Side-chain swaps in a nanobody against a Balneolaceae receiver domain

The target is a response regulator receiver domain-containing protein from Balneolaceae.

Target sequence: MEVIMAKKIMLVEDDPLLAIVEEKLITKLGYKVVGKAQSGEEALRIISEIDPDIVIMDVQLAGDLDGIETTLQLHEKHQELPVIFLSGDDNAHVLHRAKQAGCIDFLLKPVSLGALSEPLEKAVKTLSSQTNFAA

Starting nanobody, numbered sequentially rather than by an antibody scheme: EVQLVESGGGVVQPGRSLRLSCAASGFTLSYYHMHWVRQAPGKGLEWIGNIALLGTTKYNPSLKSLVTISRDDSTNTLYLQMNSLRAEDTAIYYCARSKPGLPQIDYWGKGTLVTVSS

Modelled complex:
Amino acid sequence: MEVIMAKKIMLVEDDPLLAIVEEKLITKLGYKVVGKAQSGEEALRIISEIDPDIVIMDVQLAGDLDGIETTLQLHEKHQELPVIFLSGDDNAHVLHRAKQAGCIDFLLKPVSLGALSEPLEKAVKTLSSQTNFAA
Amino acid sequence: EVQLVESGGGVVQPGRSLRLSCAASGFTLSYYHMHWVRQAPGKGLEWIGNIALLGTTKYNPSLKSLVTISRDDSTNTLYLQMNSLRAEDTAIYYCARSKPGLPQIDYWGKGTLVTVSS
């Protein structure tokens, strides 16, 4: 039996009430929220400090960067850091931008416990693969 | 339809430099993380480094001072510059592609052989 450690989640959400709900769902699924940010600029700073395993990223954020622009910059330094997007809007333009910046999955808000479970498991699976090229 | 074709390999003397090319077709290089990987005879795969979408490079620490990865977006071509070549640099050199945020290589080139020999 393989010992599975709780994965560290960075939550980036500009609505503080939604962030509380989202953190409770993430925690209930067995993950640990280790950082929160309301803007892309804040998220980039915090991620460099706390080194999370997975990022849950709202597309709409406070500040000058949206979540997709933030992820594009994030992946320059944290090249294998899996990102799951949350969005109130899934039009073709948003979906195209999200795919180009790189994501595990893209979820419509509001999110449910069931909706988060599978994308988070998928992200965890990619973390196992990273050790093959981390040299 | 995705293709990666390496070129520039061959026999080269120790101490010399060599530039390898990887011509990509069927996709735009700057939408993916692009990697160089090598395999010496009888050895496993060794990652050399990569270049991310906006041009940030990362290198295997043991090779960092000897190699440079670059990309020309106008020709959709990836490059590997290797300096001060040694006999242990003899290998098949592959370019490879991965999606941002994911570690897995989804396409490999066929490779180009570099032989460092006096």
């Amino acid at each position: 039996m393989e010992v599975i450690m709780a994965k560290k989640i960075m939550l980036v959400e500009d609505d503080p009430l939604l962030a509380i709900v989202e953190e409770k769902l993430i925690t209930k699924l067995g993950y640990k929220v280790v950082g929160k940010a309301q803007s892309g600029e804040e998220a980039l700073r915090i991620i460099s400090e706390i080194d999370p395993d997975i990022v849950i990223m709202d597309v709409q954020l406070a500040g000058d960067l949206d979540g997709i622009e933030t992820t594009l910059q994030l992946h320059e330094k944290h090249q294998e850091l899996p990102v799951i997007f949350l969005s109130g809007d899934d039009n073709a333009h948003v979906l195209h931008r999200a795919k180009q910046a790189g994501c595990i999955d893209f979820l419509l808000k509001p999110v449910s416990l069931g909706a988060l479970s599978e994308p988070l498991e998928k992200a965890v699976k990619t973390l196992s693969s990273q050790t093959n090229f981390a040299a | 339809e995705v293709q990666l074709v390496e070129s520039g390999g061959g026999v080269v003397q120790p101490g010399r430099s060599l530039r390898l090319s990887c011509a990509a077709s069927g996709f735009t290089l700057s939408y993916y993380h692009m990697h160089w990987v090598r395999q010496a005879p009888g050895k496993g795969l060794e990652w050399i480094g990569n270049i991310a979408l906006l041009g940030t490079t990362k290198y295997n620490p043991s090779l960092k001072s000897l190699v440079t990865i670059s990309r020309d977006d106008s020709t959709n071509t990836l490059y590997l510059q290797m300096n001060s070549l040694r006999a242990e640099d003899t290998a098949i050199y592959y370019c490879a592609r991965s999606k941002p945020g994911l570690p897995q290589i989804d396409y490999w080139g066929k490779g180009t052989l570099v032989t460092v020999s006096s």

However plausible they look, the structures and binding effects below are computed predictions, not measurements.

1. The first candidate combines Leu53Asp in CDR2 with Pro103Ser in CDR3. In the starting parent, Leu53 rests against target Leu72 and hydrogen-bonds through its backbone to target Glu76, while Pro103 contacts target Glu80, Thr126, Ser129 and Gln130. Predicted binding is greatly reduced, and the parent stays. No reliable bound structure emerges. Both swaps replace nonpolar packing surface with polar groups, so either could be responsible.

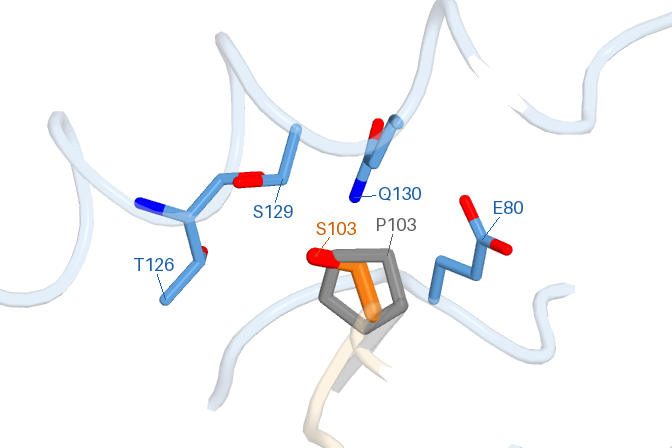
Pro103Ser overlaid on the parent's pose, with the old side chain gray, the new one orange, and target Glu80, Thr126, Ser129 and Gln130 blue. Throughout, dashed lines are the polar contacts of just the one model drawn; the text counts only contacts that most of the models share.

2. Leu53Lys changes the same leucine beside target Leu72, and Gly101Asn replaces a CDR3 glycine whose backbone hydrogen-bonds to that of target Gln79. The pair is predicted to destabilize the complex severely and is dropped. The nanobody cannot be placed with confidence. A charge may be unwelcome at position 53, or position 101 may lack room for a side chain.

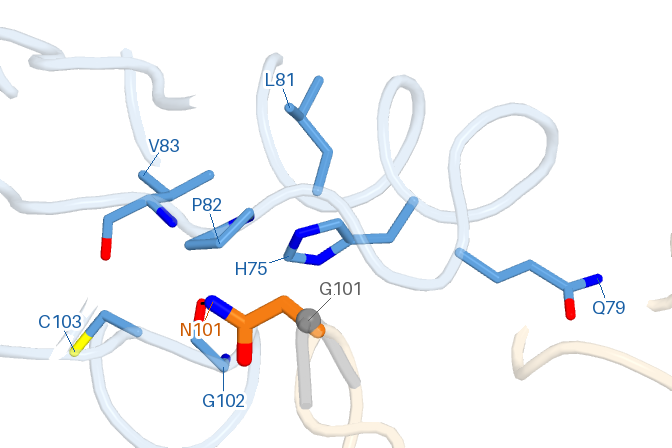
Gly101Asn, with nearby target residues including His75, Gln79, Leu81 and Pro82.

3. Next come Tyr31Asn in CDR1 and Gly55Leu in CDR2. Tyr31 lies against target Gln100, and Gly55 just grazes target Glu76. Predicted binding is improved, making this the new parent. Asn31 has only a light contact with Gln100, as does Leu55 with Glu76. These contacts do not explain the gain, and neither swap can be credited alone.

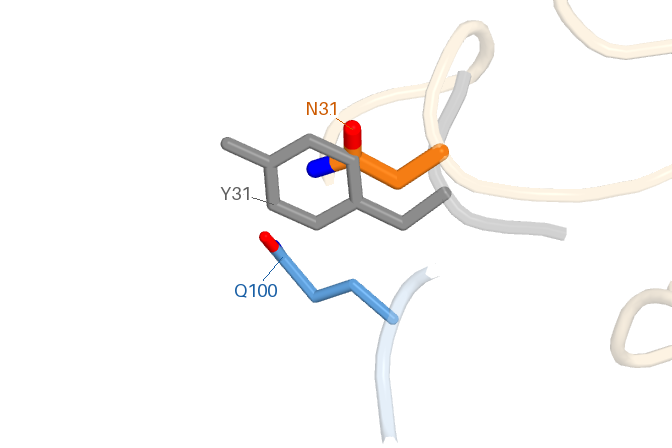
Tyr31Asn beside target Gln100.

4. Gly101Thr changes only the glycine that pairs with the backbone of target Gln79. Predicted binding falls sharply, so glycine stays. There is no dependable pose to inspect, but this time the loss belongs to position 101 alone. The close backbone approach probably needs glycine's small size or unusual backbone angles, which would also fit the earlier asparagine result.

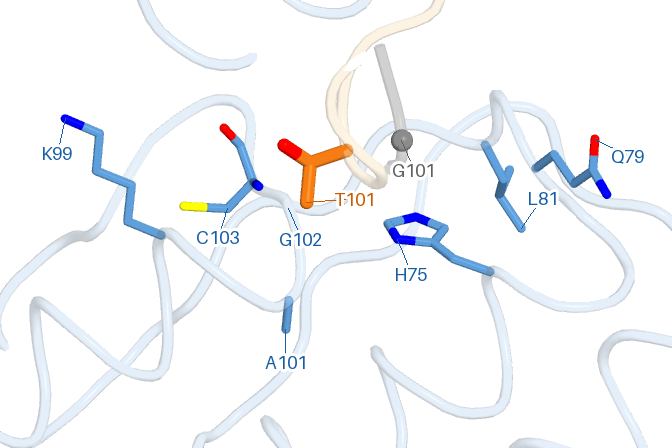
Gly101Thr overlaid on the parent's pose, near target His75, Gln79, Leu81 and Ala101.

5. Gln104Gly removes a CDR3 side chain that has no consistent target contact in the current parent. The swap is predicted to stabilize the complex and is carried forward. Gly104 brushes target Glu80 and Thr131. Elsewhere, binder His35 gains packing with target Phe133 and binder Leu54 with target Gln73, while binder Pro103 loses its contact with Glu80. Glycine may let the loop relax so that the surrounding surface fits better.

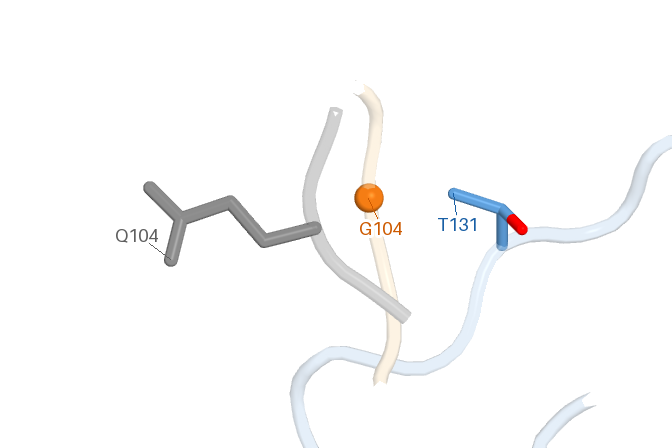
Gln104Gly beside target Thr131.

6. Leu29Phe enlarges a CDR1 residue that makes no steady contact with the target. Predicted binding improves, and this candidate becomes the parent. Phe29 also stays out of the interface, but the backbone of binder Gly104 now hydrogen-bonds to target Glu80. Any benefit is presumably indirect. This position commonly packs into the nanobody's own core, where an aromatic ring could support the binding loops.

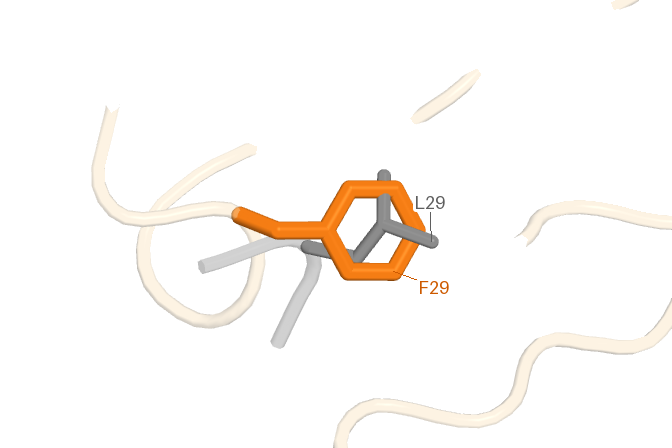
Leu29Phe, with no target residue close enough to be drawn.

7. Pro100Tyr replaces the CDR3 proline that sits against target His75. It is predicted to destabilize the complex strongly and is not kept. No trustworthy binding arrangement is found. Tyrosine is much larger and lacks proline's restraint on the backbone, so it could crowd the site or disturb the neighbouring binder Gly101.

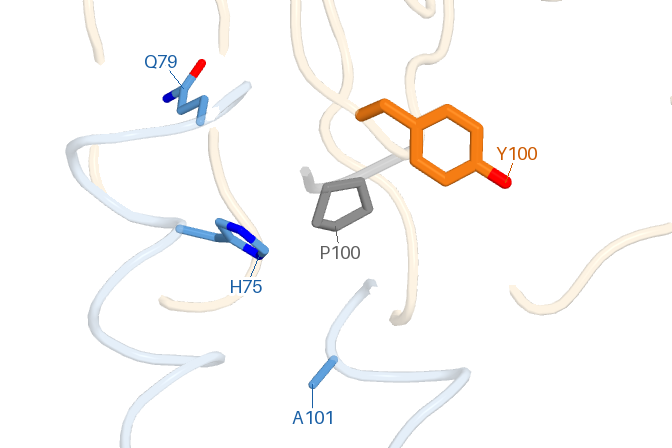
Pro100Tyr overlaid on the parent's pose, with target His75, Gln79 and Ala101.

8. Pro103Tyr alters the other CDR3 proline, which now contacts target Thr126, Ser129 and Gln130. Predicted binding is much reduced, leaving the parent in place. Tyr103 touches target Glu80, Ser129, Gln130 and Asn132, and hydrogen-bonds to the Asn132 backbone. However, it gives up Thr126, and binder His35, Trp47 and Ile105 all lose target Phe133. The new local contacts seem a poor trade for the packing around that aromatic ring.

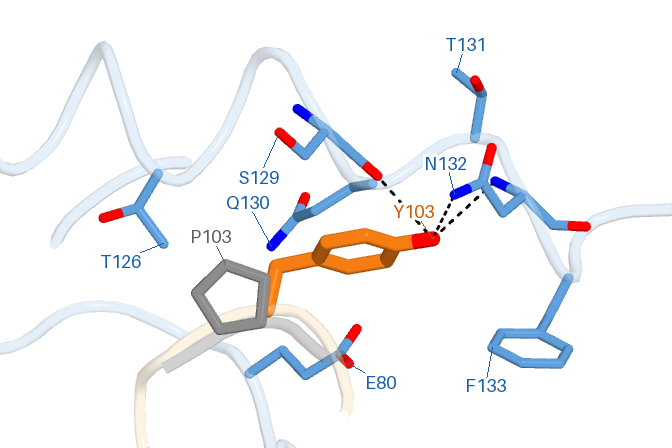
Pro103Tyr among target residues including Glu80, Thr126, Asn132 and Phe133.

9. Asn50Ile and Leu53Tyr arrive together in CDR2. In the parent, Asn50 hydrogen-bonds to target Gln79, and the Leu53 backbone to target Glu76. The result is a large drop in predicted binding, and both are discarded. The bound position is too uncertain to read contacts from. Isoleucine cannot make asparagine's side-chain hydrogen bonds, and tyrosine may be too bulky at 53, but their effects cannot be separated.

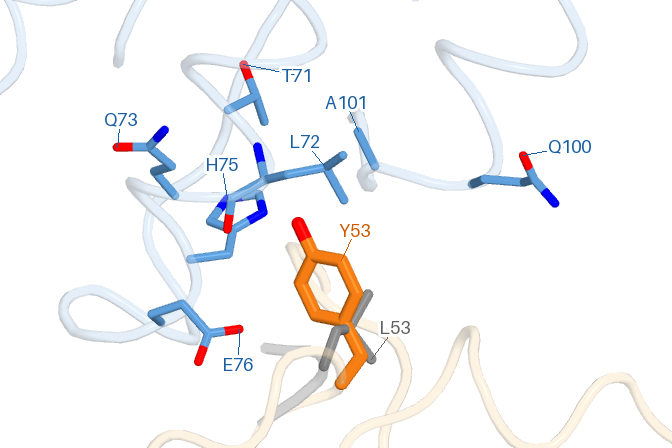
Leu53Tyr overlaid on the parent's pose, near target Leu72, His75, Glu76 and Gln100.

10. His35Arg puts a long, positive side chain in place of the CDR1 histidine touching target Phe133. The complex is predicted to be far less stable, so histidine remains. Arg35 forms a salt bridge with target Glu80, binder Val37 reaches Phe133, and binder Ala52 and Thr56 gain contacts with target Gln79. Meanwhile, binder Asn31 loses target Gln100, binder Leu54 loses target Gln73, and binder Lys58 loses its hydrogen bond to the target Lys77 backbone. Such scattered changes suggest that accommodating arginine shifts the whole interface, at a cost the salt bridge cannot repay.

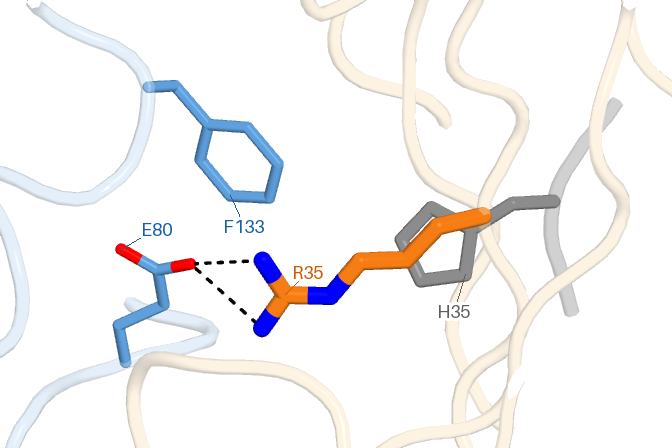
His35Arg with target Glu80 and Phe133.

11. Leu55Ile exchanges isomers at a CDR2 position whose backbone, in the present parent, hydrogen-bonds to target Glu76. Predicted binding is sharply reduced, and leucine is retained. Ile55 only skims Glu76, and binder His35 loses target Phe133. Isoleucine branches right next to the backbone, which may disfavor a turn shape that both glycine and leucine can adopt.

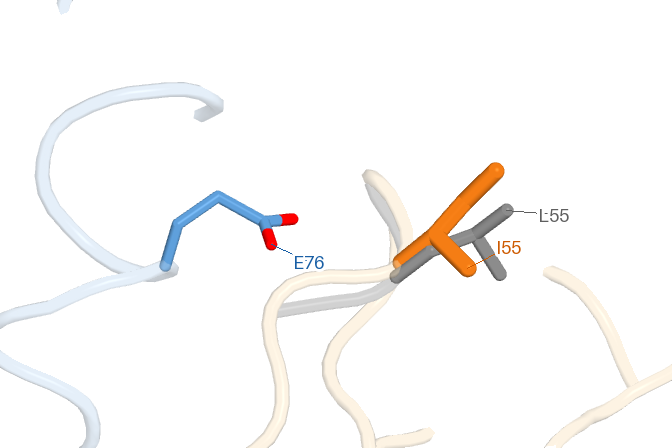
Leu55Ile beside target Glu76.

12. This candidate pairs His33Thr in CDR1 with Leu102Phe in CDR3. His33 lies against target His75 and Gln79, whereas Leu102 has only glancing contacts with target Gln79, Glu80, Ile104 and Thr126. Together they are predicted to destabilize the complex greatly, and neither is kept. No convincing pose results. Losing the histidine ring's packing is a plausible cause, though crowding by phenylalanine is also possible.

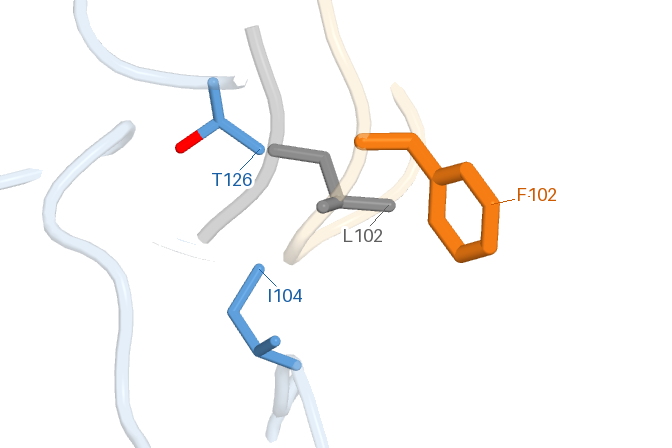
Leu102Phe overlaid on the parent's pose, with target Ile104 and Thr126.

13. His35Met places a flexible, nonpolar side chain where histidine meets target Phe133. Predicted binding drops steeply, and the parent stands. The complex cannot be modelled confidently. Taken with the arginine result, this suggests that the site depends on histidine's compact, flat shape or its polar ring, which neither flexible chain reproduces.

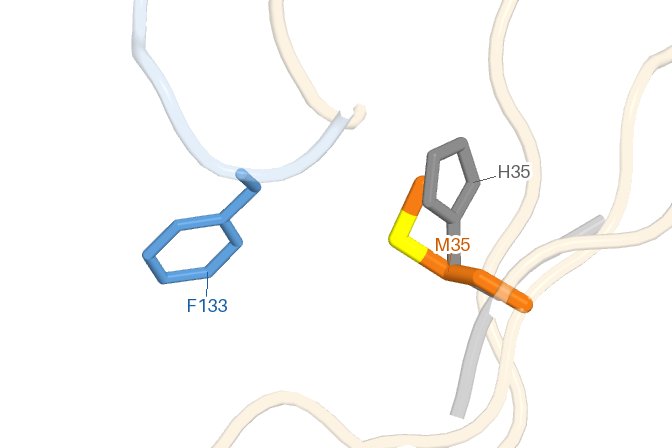
His35Met beside target Phe133.

14. Pro100Leu offers target His75 an open aliphatic side chain instead of the proline ring. The swap is predicted to be strongly destabilizing and is set aside. As with tyrosine, there is no reliable pose. Nonpolar character apparently is not enough here, although both the added size and the lost rigidity remain possible explanations.

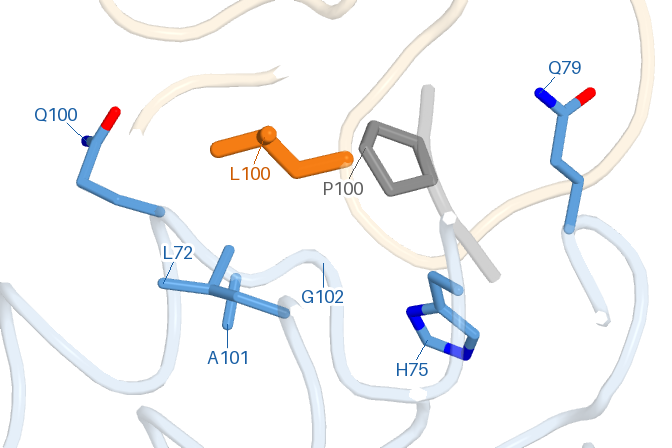
Pro100Leu near target Leu72, His75, Gln79 and Gln100.

15. Pro100Val brings a residue close to proline's size to the same contact with target His75. Predicted binding is again far lower, so proline stays. Val100 still rests on His75, but binder Asn31 loses target Gln100. Since three replacements of different sizes all fare badly, proline's control of the CDR3 backbone probably matters beyond the contact itself.

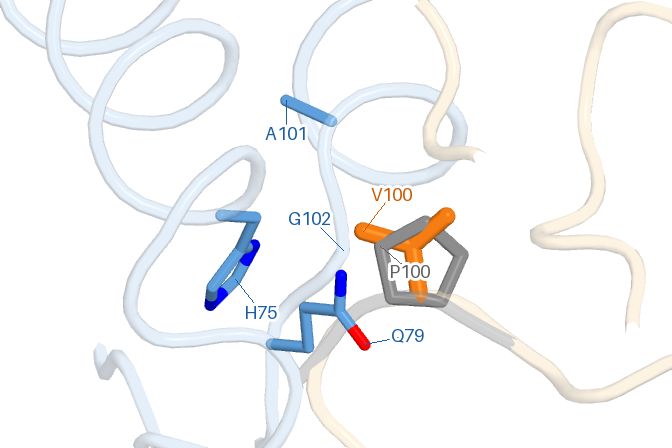
Pro100Val with target His75, Gln79, Ala101 and Gly102.

16. Ala52Met in CDR2 is combined with Leu102Arg in CDR3. Ala52 sits against target Glu76, and Leu102 lightly brushes target Gln79, Glu80, Ile104 and Thr126. Predicted binding is reduced, though less drastically than in the preceding candidate, and the parent is kept. Met52 retains Glu76 and Arg102 packs against target Ile104, but binder His35 loses target Phe133 and binder Lys58 loses target Gln79. Either longer side chain might nudge the partners out of their best fit.

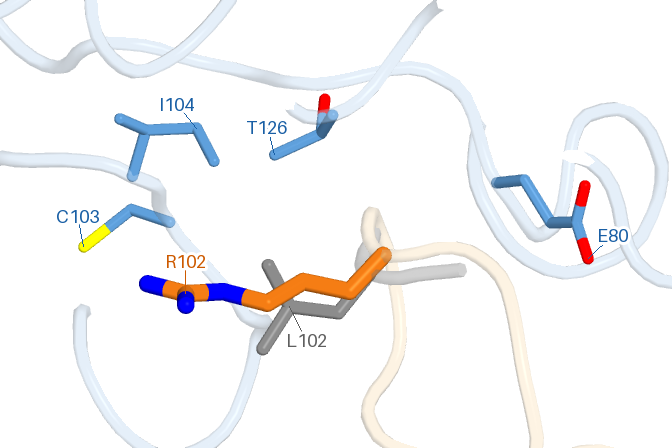
Leu102Arg with target Glu80, Cys103, Ile104 and Thr126.

17. Leu54Ile changes a CDR2 leucine that contacts target Gln73 and Glu76 and makes a backbone hydrogen bond to the latter. It is predicted to destabilize the complex substantially and is not adopted. Ile54 keeps both interactions with Glu76 but no longer reaches Gln73. That is a small visible change for so large a loss, and branching near the backbone may also strain the turn, as proposed for position 55.

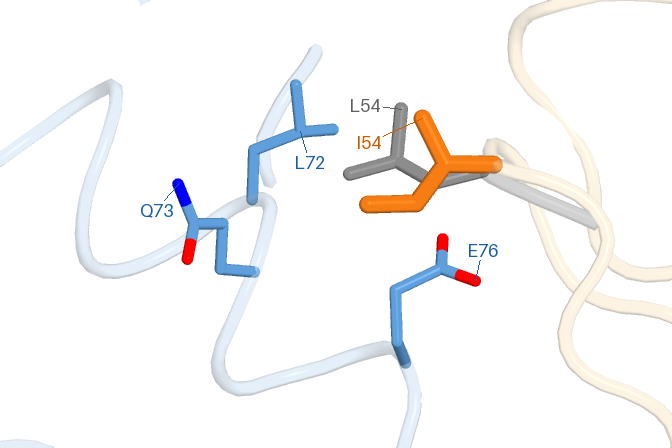
Leu54Ile with target Leu72, Gln73 and Glu76.

The best design overall is candidate 6, which carries Leu29Phe, Tyr31Asn, Gly55Leu and Gln104Gly and is predicted to bind far better than the start.

Its sequence: EVQLVESGGGVVQPGRSLRLSCAASGFTFSNYHMHWVRQAPGKGLEWIGNIALLLTTKYNPSLKSLVTISRDDSTNTLYLQMNSLRAEDTAIYYCARSKPGLPGIDYWGKGTLVTVSS

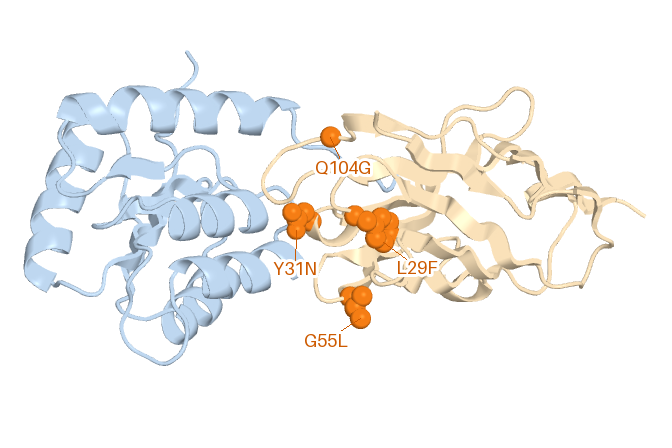
The whole final complex, with the target pale blue, the binder pale orange and the side chains that differ from the start as orange spheres.

For this target, the predictions favor a binder that surrounds target Glu76 and Gln79 with hydrogen bonds. Glu76 is held by the backbone of binder residues 53 to 56 and the Thr56 side chain, with the small Ala52 alongside. Leucine is preferred to isoleucine at 54 and 55, and Leu53 is worth keeping, although its replacements appear only in paired swaps. Target Gln79 takes hydrogen bonds from binder Asn50 and Gly101 and packs against binder His33 and Lys58, the latter also bonding to the target Lys77 backbone.

The other main feature is target Phe133, which is cradled by the rings of binder His35 and Trp47 and by the nonpolar Ile105. In CDR3, the predictions favor residues that set backbone shape: proline at 100 against target His75, glycine at 101, proline at 103 against target Thr126, Ser129 and Gln130, and glycine at 104 beside target Glu80. Binder Phe29 appears to help from outside the interface. The changes to avoid are adding a side chain at 101, replacing either of those prolines, branching next to the backbone at 54 or 55, and gaining a salt bridge or hydrogen bond at the expense of the surrounding fit.